The binder covers a mostly helical surface on a DUF7693 domain-containing protein from Pseudomonas. One target helix and its adjoining loop offer a leucine among polar and charged side chains, and a second helix adds a tryptophan and a glutamate.

Target sequence: MTPTGETLFLQTNPPTQPRPALSAREVCQILRDAALQTRHLQCLDTRSPVQVDIEGWRLTLDFDGKHLRHCQSCVCPAGREGLFEDWQRYGTDPVSLLSTWELAQIERLLSEGCRST

Starting minibinder, 81 residues: SNSEQEKLEGEFFQSMALMLTDRLVEAGKSSDKAIRRLIRRMRKRLKKNFAKELPYLFAEENKELIIDALFEEVKEILKNQ

This is the structural model for those sequences.
């Protein structure tokens, strides 16, 4: 039951439509930028799965201290979210889209940046 | 070995071309001038971090050769989209 059109809603924002989920390609682009060091990767939590920030993109990564297996989740600065479960439905994962060099660079950055003292 | 170094520099070249293309698509730009400007800017940024590891790609004597090669690769990637 909707109210009649005689009453104005005082809310300045209309209801938000669901935003599209992050694609594996979008997240791969962010990881590529980190590998090329055109965006800075900062480790936020050193325990597996590790949590990193790439200039406002928050990623949870399945990293065992040596190998990066897949990206569990990502939230972009605008709040769009990508989940491994959703990407897997299409047989994809942002990490699987990286070249061998890109993957090795990310693994190096994680090994150096997520090592606790 | 020169073979492993060539492979390494080739993979970096491809990663750079893909990153450049992504930025051009995101910005809605494909003119030759826009492509070359972006290549020069990104080469300068990447040189700071990778010149030692990738001496062929970032050697000053190879600068224009590599910029031209990246330009052609980026145009090829854009053409196939």
């Amino acid at each position: 039951m909707t109210p009649t059109g005689e009453t104005l809603f005082l809310q300045t924002n209309p209801p938000t439509q669901p935003r599209p989920a992050l694609s594996a390609r979008e997240v791969c682009q962010i990881l590529r930028d980190a590998a090329l060091q055109t965006r800075h990767l900062q480790c936020l939590d050193t325990r597996s799965p590790v949590q990193v920030d790439i200039e406002g993109w928050r990623l949870t990564l399945d990293f065992d201290g040596k190998h990066l297996r897949h990206c569990q989740s990502c939230v972009c600065p605008a709040g769009r979210e990508g989940l491994f479960e959703d990407w897997q439905r299409y047989g994809t994962d942002p990490v699987s889209l990286l070249s061998t060099w890109e993957l090795a660079q990310i693994e190096r950055l994680l090994s150096e940046g997520c090592r606790s003292t | 070995s020169n073979s492993e170094q060539e492979k390494l520099e080739g993979e970096f070249f491809q990663s750079m071309a893909l990153m450049l293309t992504d930025r051009l698509v995101e910005a809605g730009k494909s003119s030759d001038k826009a492509i070359r400007r972006l290549i020069r800017r990104m080469r300068k940024r990447l040189k700071k971090n990778f010149a030692k590891e990738l001496p062929y790609l970032f050697a000053e004597e190879n600068k224009e050769l590599i910029i031209d090669a990246l330009f052609e690769e980026v145009k090829e990637i854009l053409k196939n989209q």

The binder's first helix lies across target Gln29, Arg32, Leu36, Trp101 and Glu102, while its second meets Leu36, Gln37, Thr38 and Trp101. All structures and outcomes here are computed predictions, and nothing has been measured experimentally.

## Design 1: L8E

Leu8, in the binder's first helix, rests against target Trp101 and is swapped for glutamate. Predicted binding is stronger, and this becomes the best design so far. Glu8 still lies against Trp101, so the contacts do not explain the gain. A charged tip may simply suit a partly exposed position.

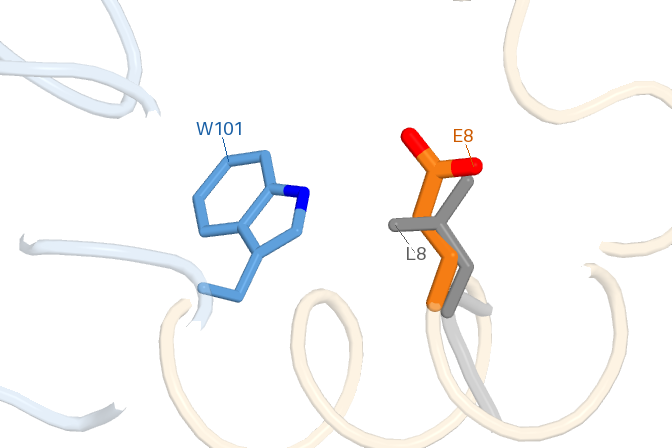
The L8E swap beside target Trp101, with the old side chain in gray, the new one in orange and the target in blue. The close-ups each come from a single predicted structure, whose polar contacts are dashed; the discussion ignores those that don't recur across predictions.

## Design 2: R37K, L54F, A59S

Binder Arg37 is in the second helix, Leu54 and Ala59 are in a loop, and none steadily touches the target. Predicted binding is far weaker, and the swaps are dropped. The binder can no longer be placed reliably, leaving no contacts to show which swap is responsible.

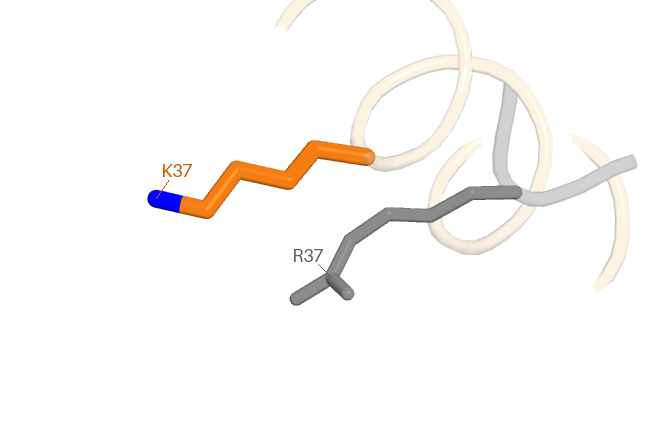
The R37K swap, overlaid on the earlier design's pose, with no target residue near enough to draw.

## Design 3: I77L

Binder Ile77, in the third helix, has no lasting contact with the target. With leucine there, predicted binding is essentially unchanged, and Ile77 stays. Leu77 also makes no steady contact, as seems reasonable for a conservative swap away from the interface.

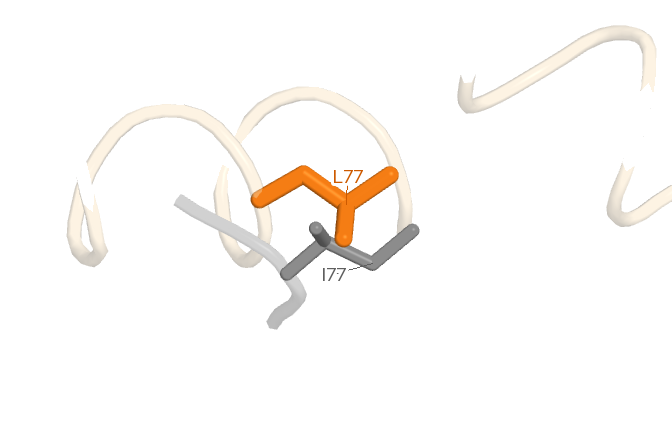
The I77L swap, with no target residue close enough to show.

## Design 4: E11Q, D22E, F50Y

Binder Glu11 hydrogen-bonds to the backbone of target Trp101, and Asp22 bonds to target Gln29 and Arg32. Phe50, in the second helix, nestles against target Leu36, Gln37 and Trp101. Together the swaps are expected to hurt greatly, and none is kept.

Gln11 loses the backbone bond, and Glu22 loses both the Gln29 hydrogen bond and the Arg32 salt bridge. Tyr50 bonds to the backbone of target Ala35 but leaves Gln37 and Trp101. Any of these losses could matter.

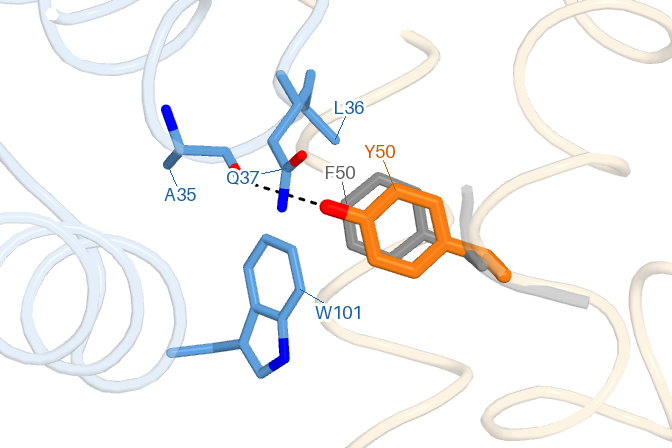
The F50Y swap among target Ala35, Leu36, Gln37 and Trp101.

## Design 5: S15V, M19E, N49G

Binder Ser15 sits against target Leu36 and Trp101 and hydrogen-bonds to Glu102. Binder Met19 also leans on Leu36, while Asn49 only grazes target Gln37. Predicted binding is much weaker, so the swaps are discarded. No dependable bound arrangement emerges. Plausibly, valine lacks a needed hydroxyl, glutamate puts charge beside a hydrophobic residue, or glycine loosens the second helix.

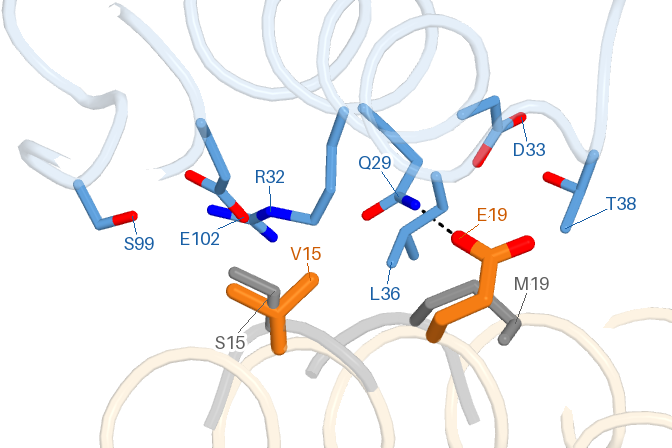
The S15V and M19E swaps, with target residues including Arg32, Leu36 and Glu102.

## Design 6: M16L

Met16, in the binder's first helix, just brushes target Leu36. Leucine here is expected to hurt, and Met16 stays. Leu16 makes the same faint contact, but binder Leu46 no longer rests on Leu36. The branched side chain may disturb how the binder's helices fit together.

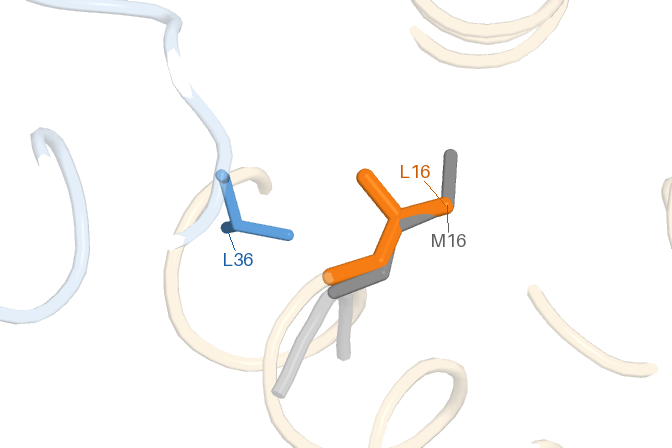
The M16L swap near target Leu36.

## Design 7: E11Y

Binder Glu11 lies against target Trp101 and hydrogen-bonds to its backbone. With tyrosine, predicted binding is far weaker, and the swap is dropped. Tyr11 still touches Trp101 but makes no backbone bond, which suggests that an aromatic ring cannot replace this polar anchor.

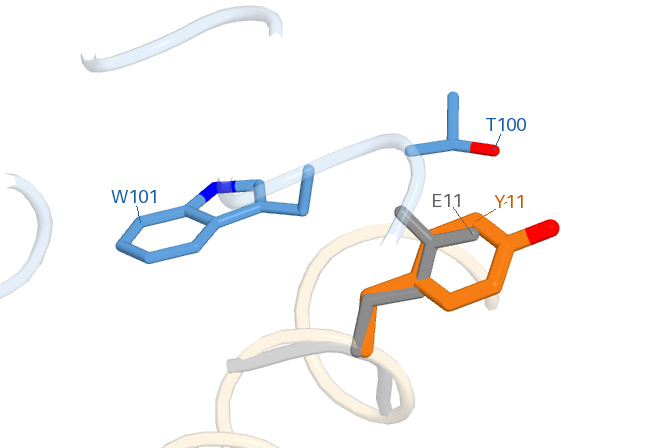
The E11Y swap beside target Thr100 and Trp101.

## Design 8: M19L

Binder Met19, in the first helix, contacts target Leu36. The swap to leucine is expected to hurt badly and is not kept. Leu19 touches more of the target, reaching Arg32 and Asp33 as well as Leu36, yet binder Asp22 loses its hydrogen bond to target Gln29. A branched side chain probably crowds a spot that flexible methionine fits.

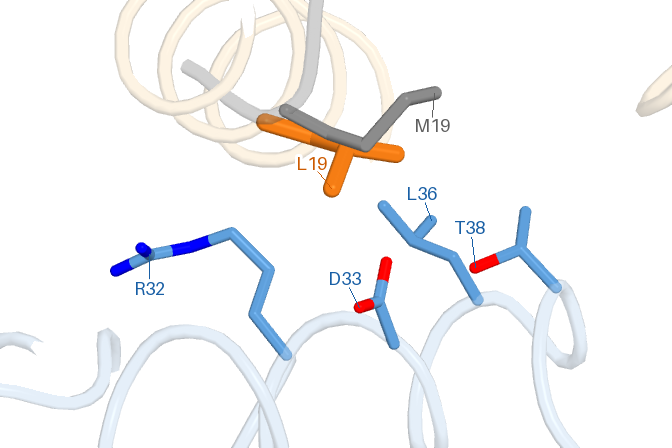
The M19L swap with target Arg32, Asp33, Leu36 and Thr38.

## Design 9: M19H, L46F, E53L

Binder Met19 and Leu46 meet target Leu36 from different helices, while Glu53 skims target Trp101 and Gln105. Predicted binding is much weaker, and the best design so far stands. The binder's placement is too uncertain to read contacts from. Rigid rings around Leu36 may fit poorly, though the swaps cannot be judged separately.

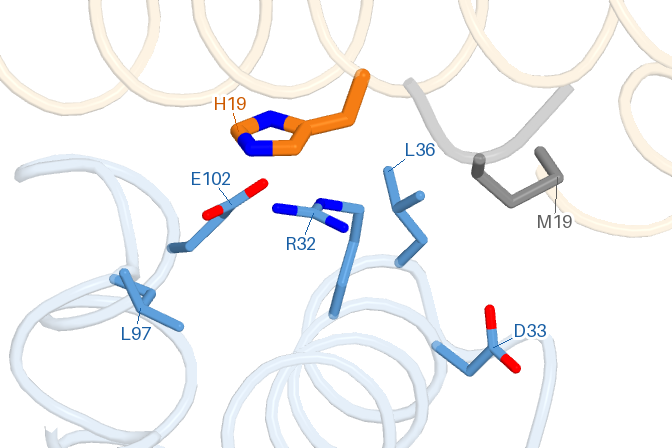
The M19H swap, overlaid on the earlier design's pose, with target Arg32, Asp33, Leu36, Leu97 and Glu102.

## Design 10: L18F, L46F, F50Y

Binder Leu18 lies along target Arg32, Leu46 touches target Leu36, and Phe50 spans target Leu36, Gln37 and Trp101. Enlarging all three is expected to hurt severely, and the swaps are set aside. The prediction settles on no trustworthy complex. The added bulk may keep the helices from seating against the target.

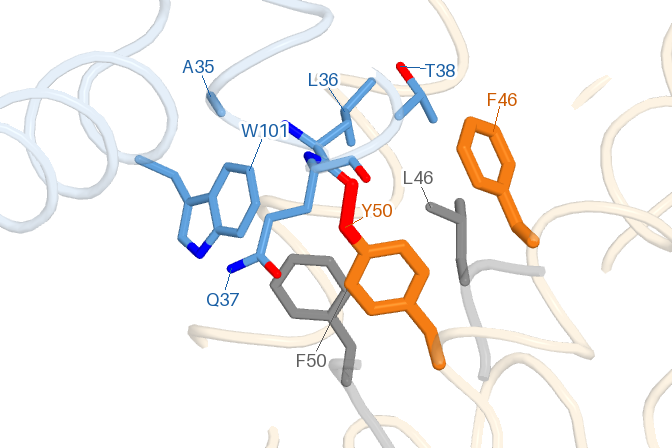
The F50Y and L46F swaps with target Ala35, Leu36, Gln37, Thr38 and Trp101.

## Design 11: E9Y, L54F, K79A

Binder Glu9 in the first helix, Leu54 in the loop and Lys79 in the third helix all lack steady target contacts. Predicted binding is stronger, and these swaps join L8E in the best design so far.

Phe54 now reaches target Trp101, while Tyr9 and Ala79 stay off the interface. Binder Glu53 gains a hydrogen bond to Trp101, and Glu11 gains contact with target Ser99. Fuller enclosure of the tryptophan is a plausible reason. However, L54F is not tested alone and also appears in design 2, so the accompanying swaps evidently matter.

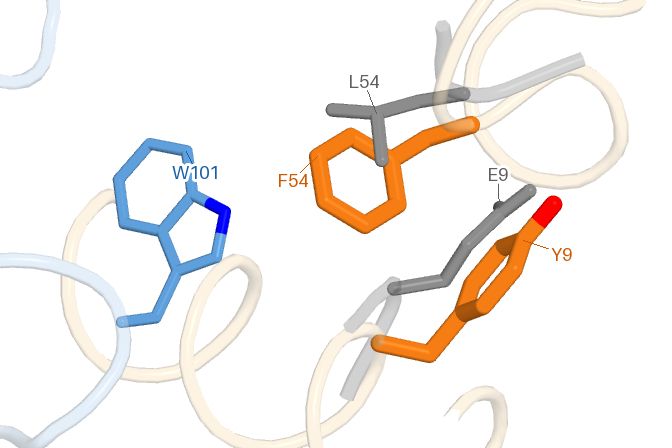
The L54F and E9Y swaps with target Trp101.

## Design 12: E8M, S15T, L18I

Along the binder's first helix, Glu8 touches target Trp101, Ser15 touches target Leu36 and bonds to Glu102, and Leu18 meets target Arg32. The combination gives weaker predicted binding and is dropped.

The new residues keep those contacts, with Met8 adding target Thr100 and Thr15 adding Arg32. Binder Glu11 gains a bond to Thr100's backbone but stops resting against Trp101, and binder Met42 leaves target Thr38. The binder may have shifted into a poorer fit.

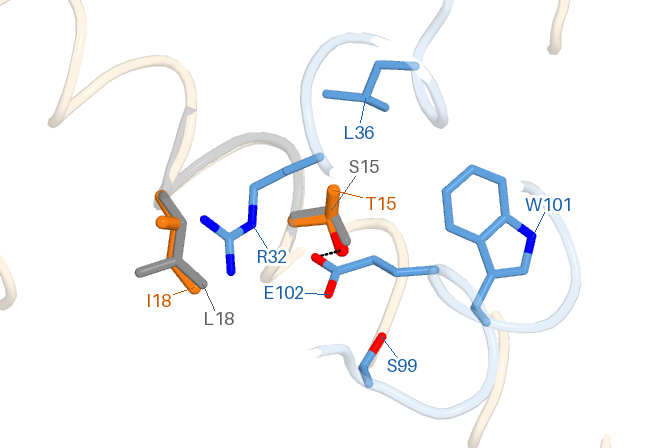
The S15T and L18I swaps with target Arg32, Leu36, Ser99, Trp101 and Glu102.

## Design 13: E11D, F12M, F50R

Binder Glu11 holds the backbone of target Trp101, while Phe12 and Phe50 each bridge target Leu36 and Trp101. Predicted binding is far weaker, and nothing carries forward.

Asp11 loses the backbone bond, whereas Met12 keeps both partners. Arg50 bonds to the backbone of target Ala35 and Leu36, but leaves Trp101 and approaches target Arg108. The lost anchor, lost aromatic contact and charge repulsion could each contribute.

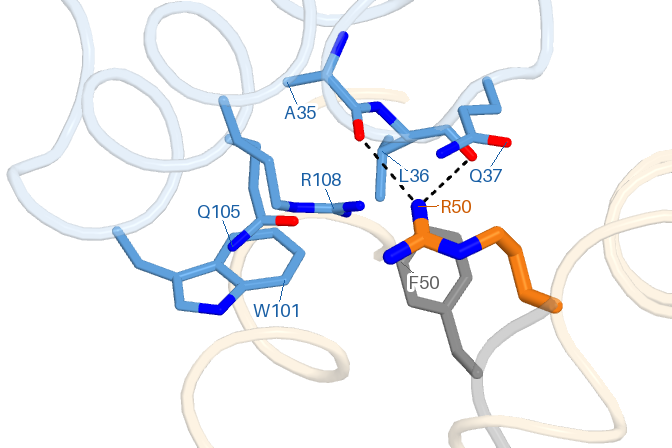
The F50R swap with target Ala35, Leu36, Gln37, Trp101, Gln105 and Arg108.

## Design 14: E11S, L18R, R23N

Binder Glu11 contacts target Ser99 and Trp101, Leu18 lies along target Arg32, and Arg23 hydrogen-bonds to target Thr38. These swaps are expected to hurt and are not kept.

Ser11 preserves the Trp101 backbone bond and adds a hydrogen bond to Ser99. Arg18 still touches Arg32, while Asn23 has no steady contact. The cost may come from losing the Thr38 bond or from pairing positive side chains.

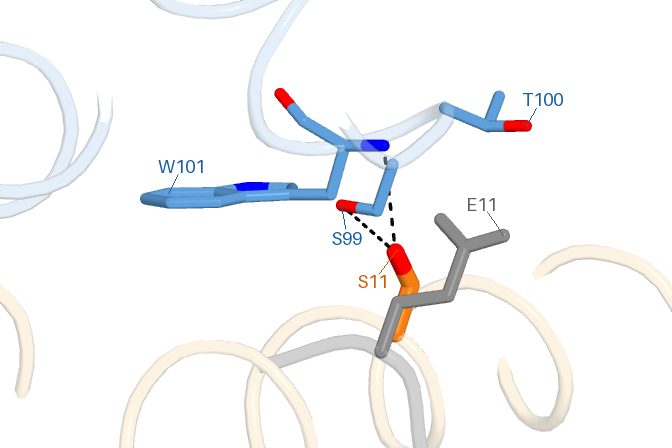
The E11S swap beside target Ser99, Thr100 and Trp101.

## Design 15: R45N, L46V, F54R

Binder Arg45 bonds to the backbone of target Thr38, Leu46 rests on target Leu36, and Phe54 meets target Trp101. Predicted binding is weaker, leaving the best design so far in place. All three new residues make only glancing contact, and binder Glu53 loses its bond to Trp101. Asparagine and valine are probably too short, and arginine may substitute poorly for the ring.

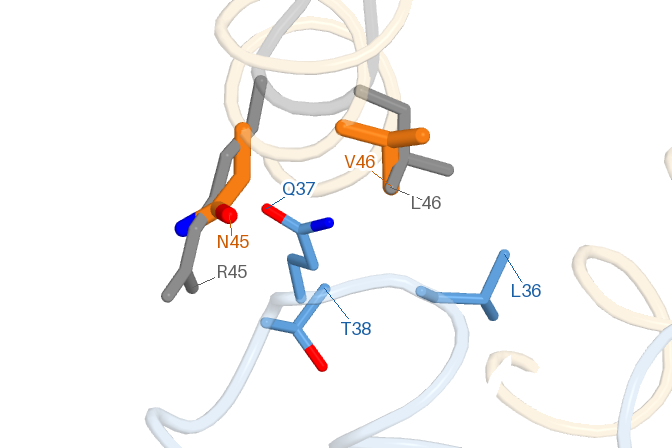
The R45N and L46V swaps with target Leu36, Gln37 and Thr38.

## Design 16: F50K

Binder Phe50, which sits against target Leu36, Gln37 and Trp101, becomes lysine. The swap is expected to hurt greatly, and Phe50 stays. Lys50 only brushes target Ala35, Leu36 and Gln37 and misses Trp101. A slender, charged chain apparently cannot fill the space that the nonpolar ring occupies.

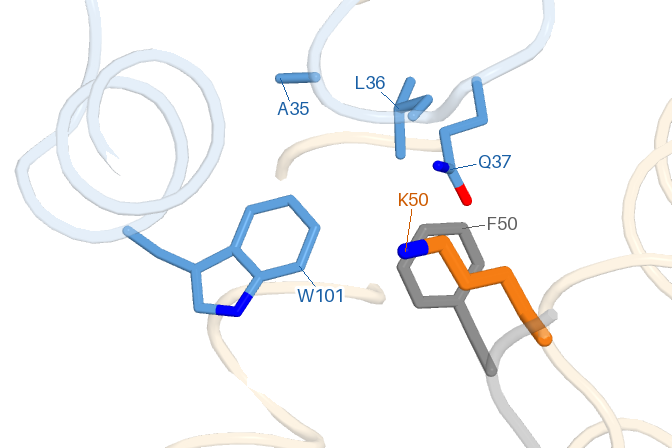
The F50K swap among target Ala35, Leu36, Gln37 and Trp101.

## What the predictions favor

The best design overall is design 11, carrying L8E, E9Y, L54F and K79A. Its predicted binding is far stronger than the starting design's, and its interface is modelled with confidence.

Final sequence: SNSEQEKEYGEFFQSMALMLTDRLVEAGKSSDKAIRRLIRRMRKRLKKNFAKEFPYLFAEENKELIIDALFEEVKEILANQ

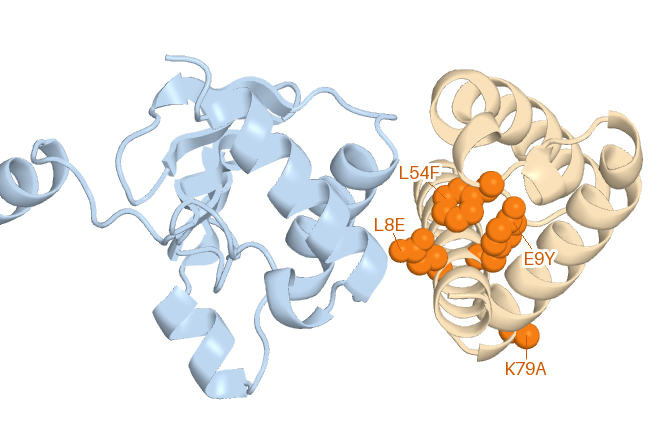
The final complex, with the target in pale blue, the binder in pale orange and side chains that differ from the start as orange spheres.

The predictions favor nonpolar cover over target Leu36 and Trp101, supplied by binder Phe12, Met19, Leu46, Phe50 and Phe54. Single swaps support phenylalanine at 50 and unbranched methionine at both 19 and nearby 16. Evidence for the other nonpolar positions comes only from combined swaps.

Around this core, they favor polar side chains that reach specific partners. Binder Glu11 holds the backbone of target Trp101, and every design that lacks this bond in a readable interface has much weaker predicted binding. The best design also pairs binder Ser15 with target Glu102, Asp22 with target Gln29 and Arg32, Arg23 and Arg45 with target Thr38, and Glu53 with target Trp101. At binder position 8, glutamate is preferred to leucine.

The predictions disfavor positive charge at binder position 50, tyrosine at 11, leucine at 16 or 19, and combinations that add bulky rings around target Leu36. Extra contacts are not expected to help when they come at the cost of these established ones.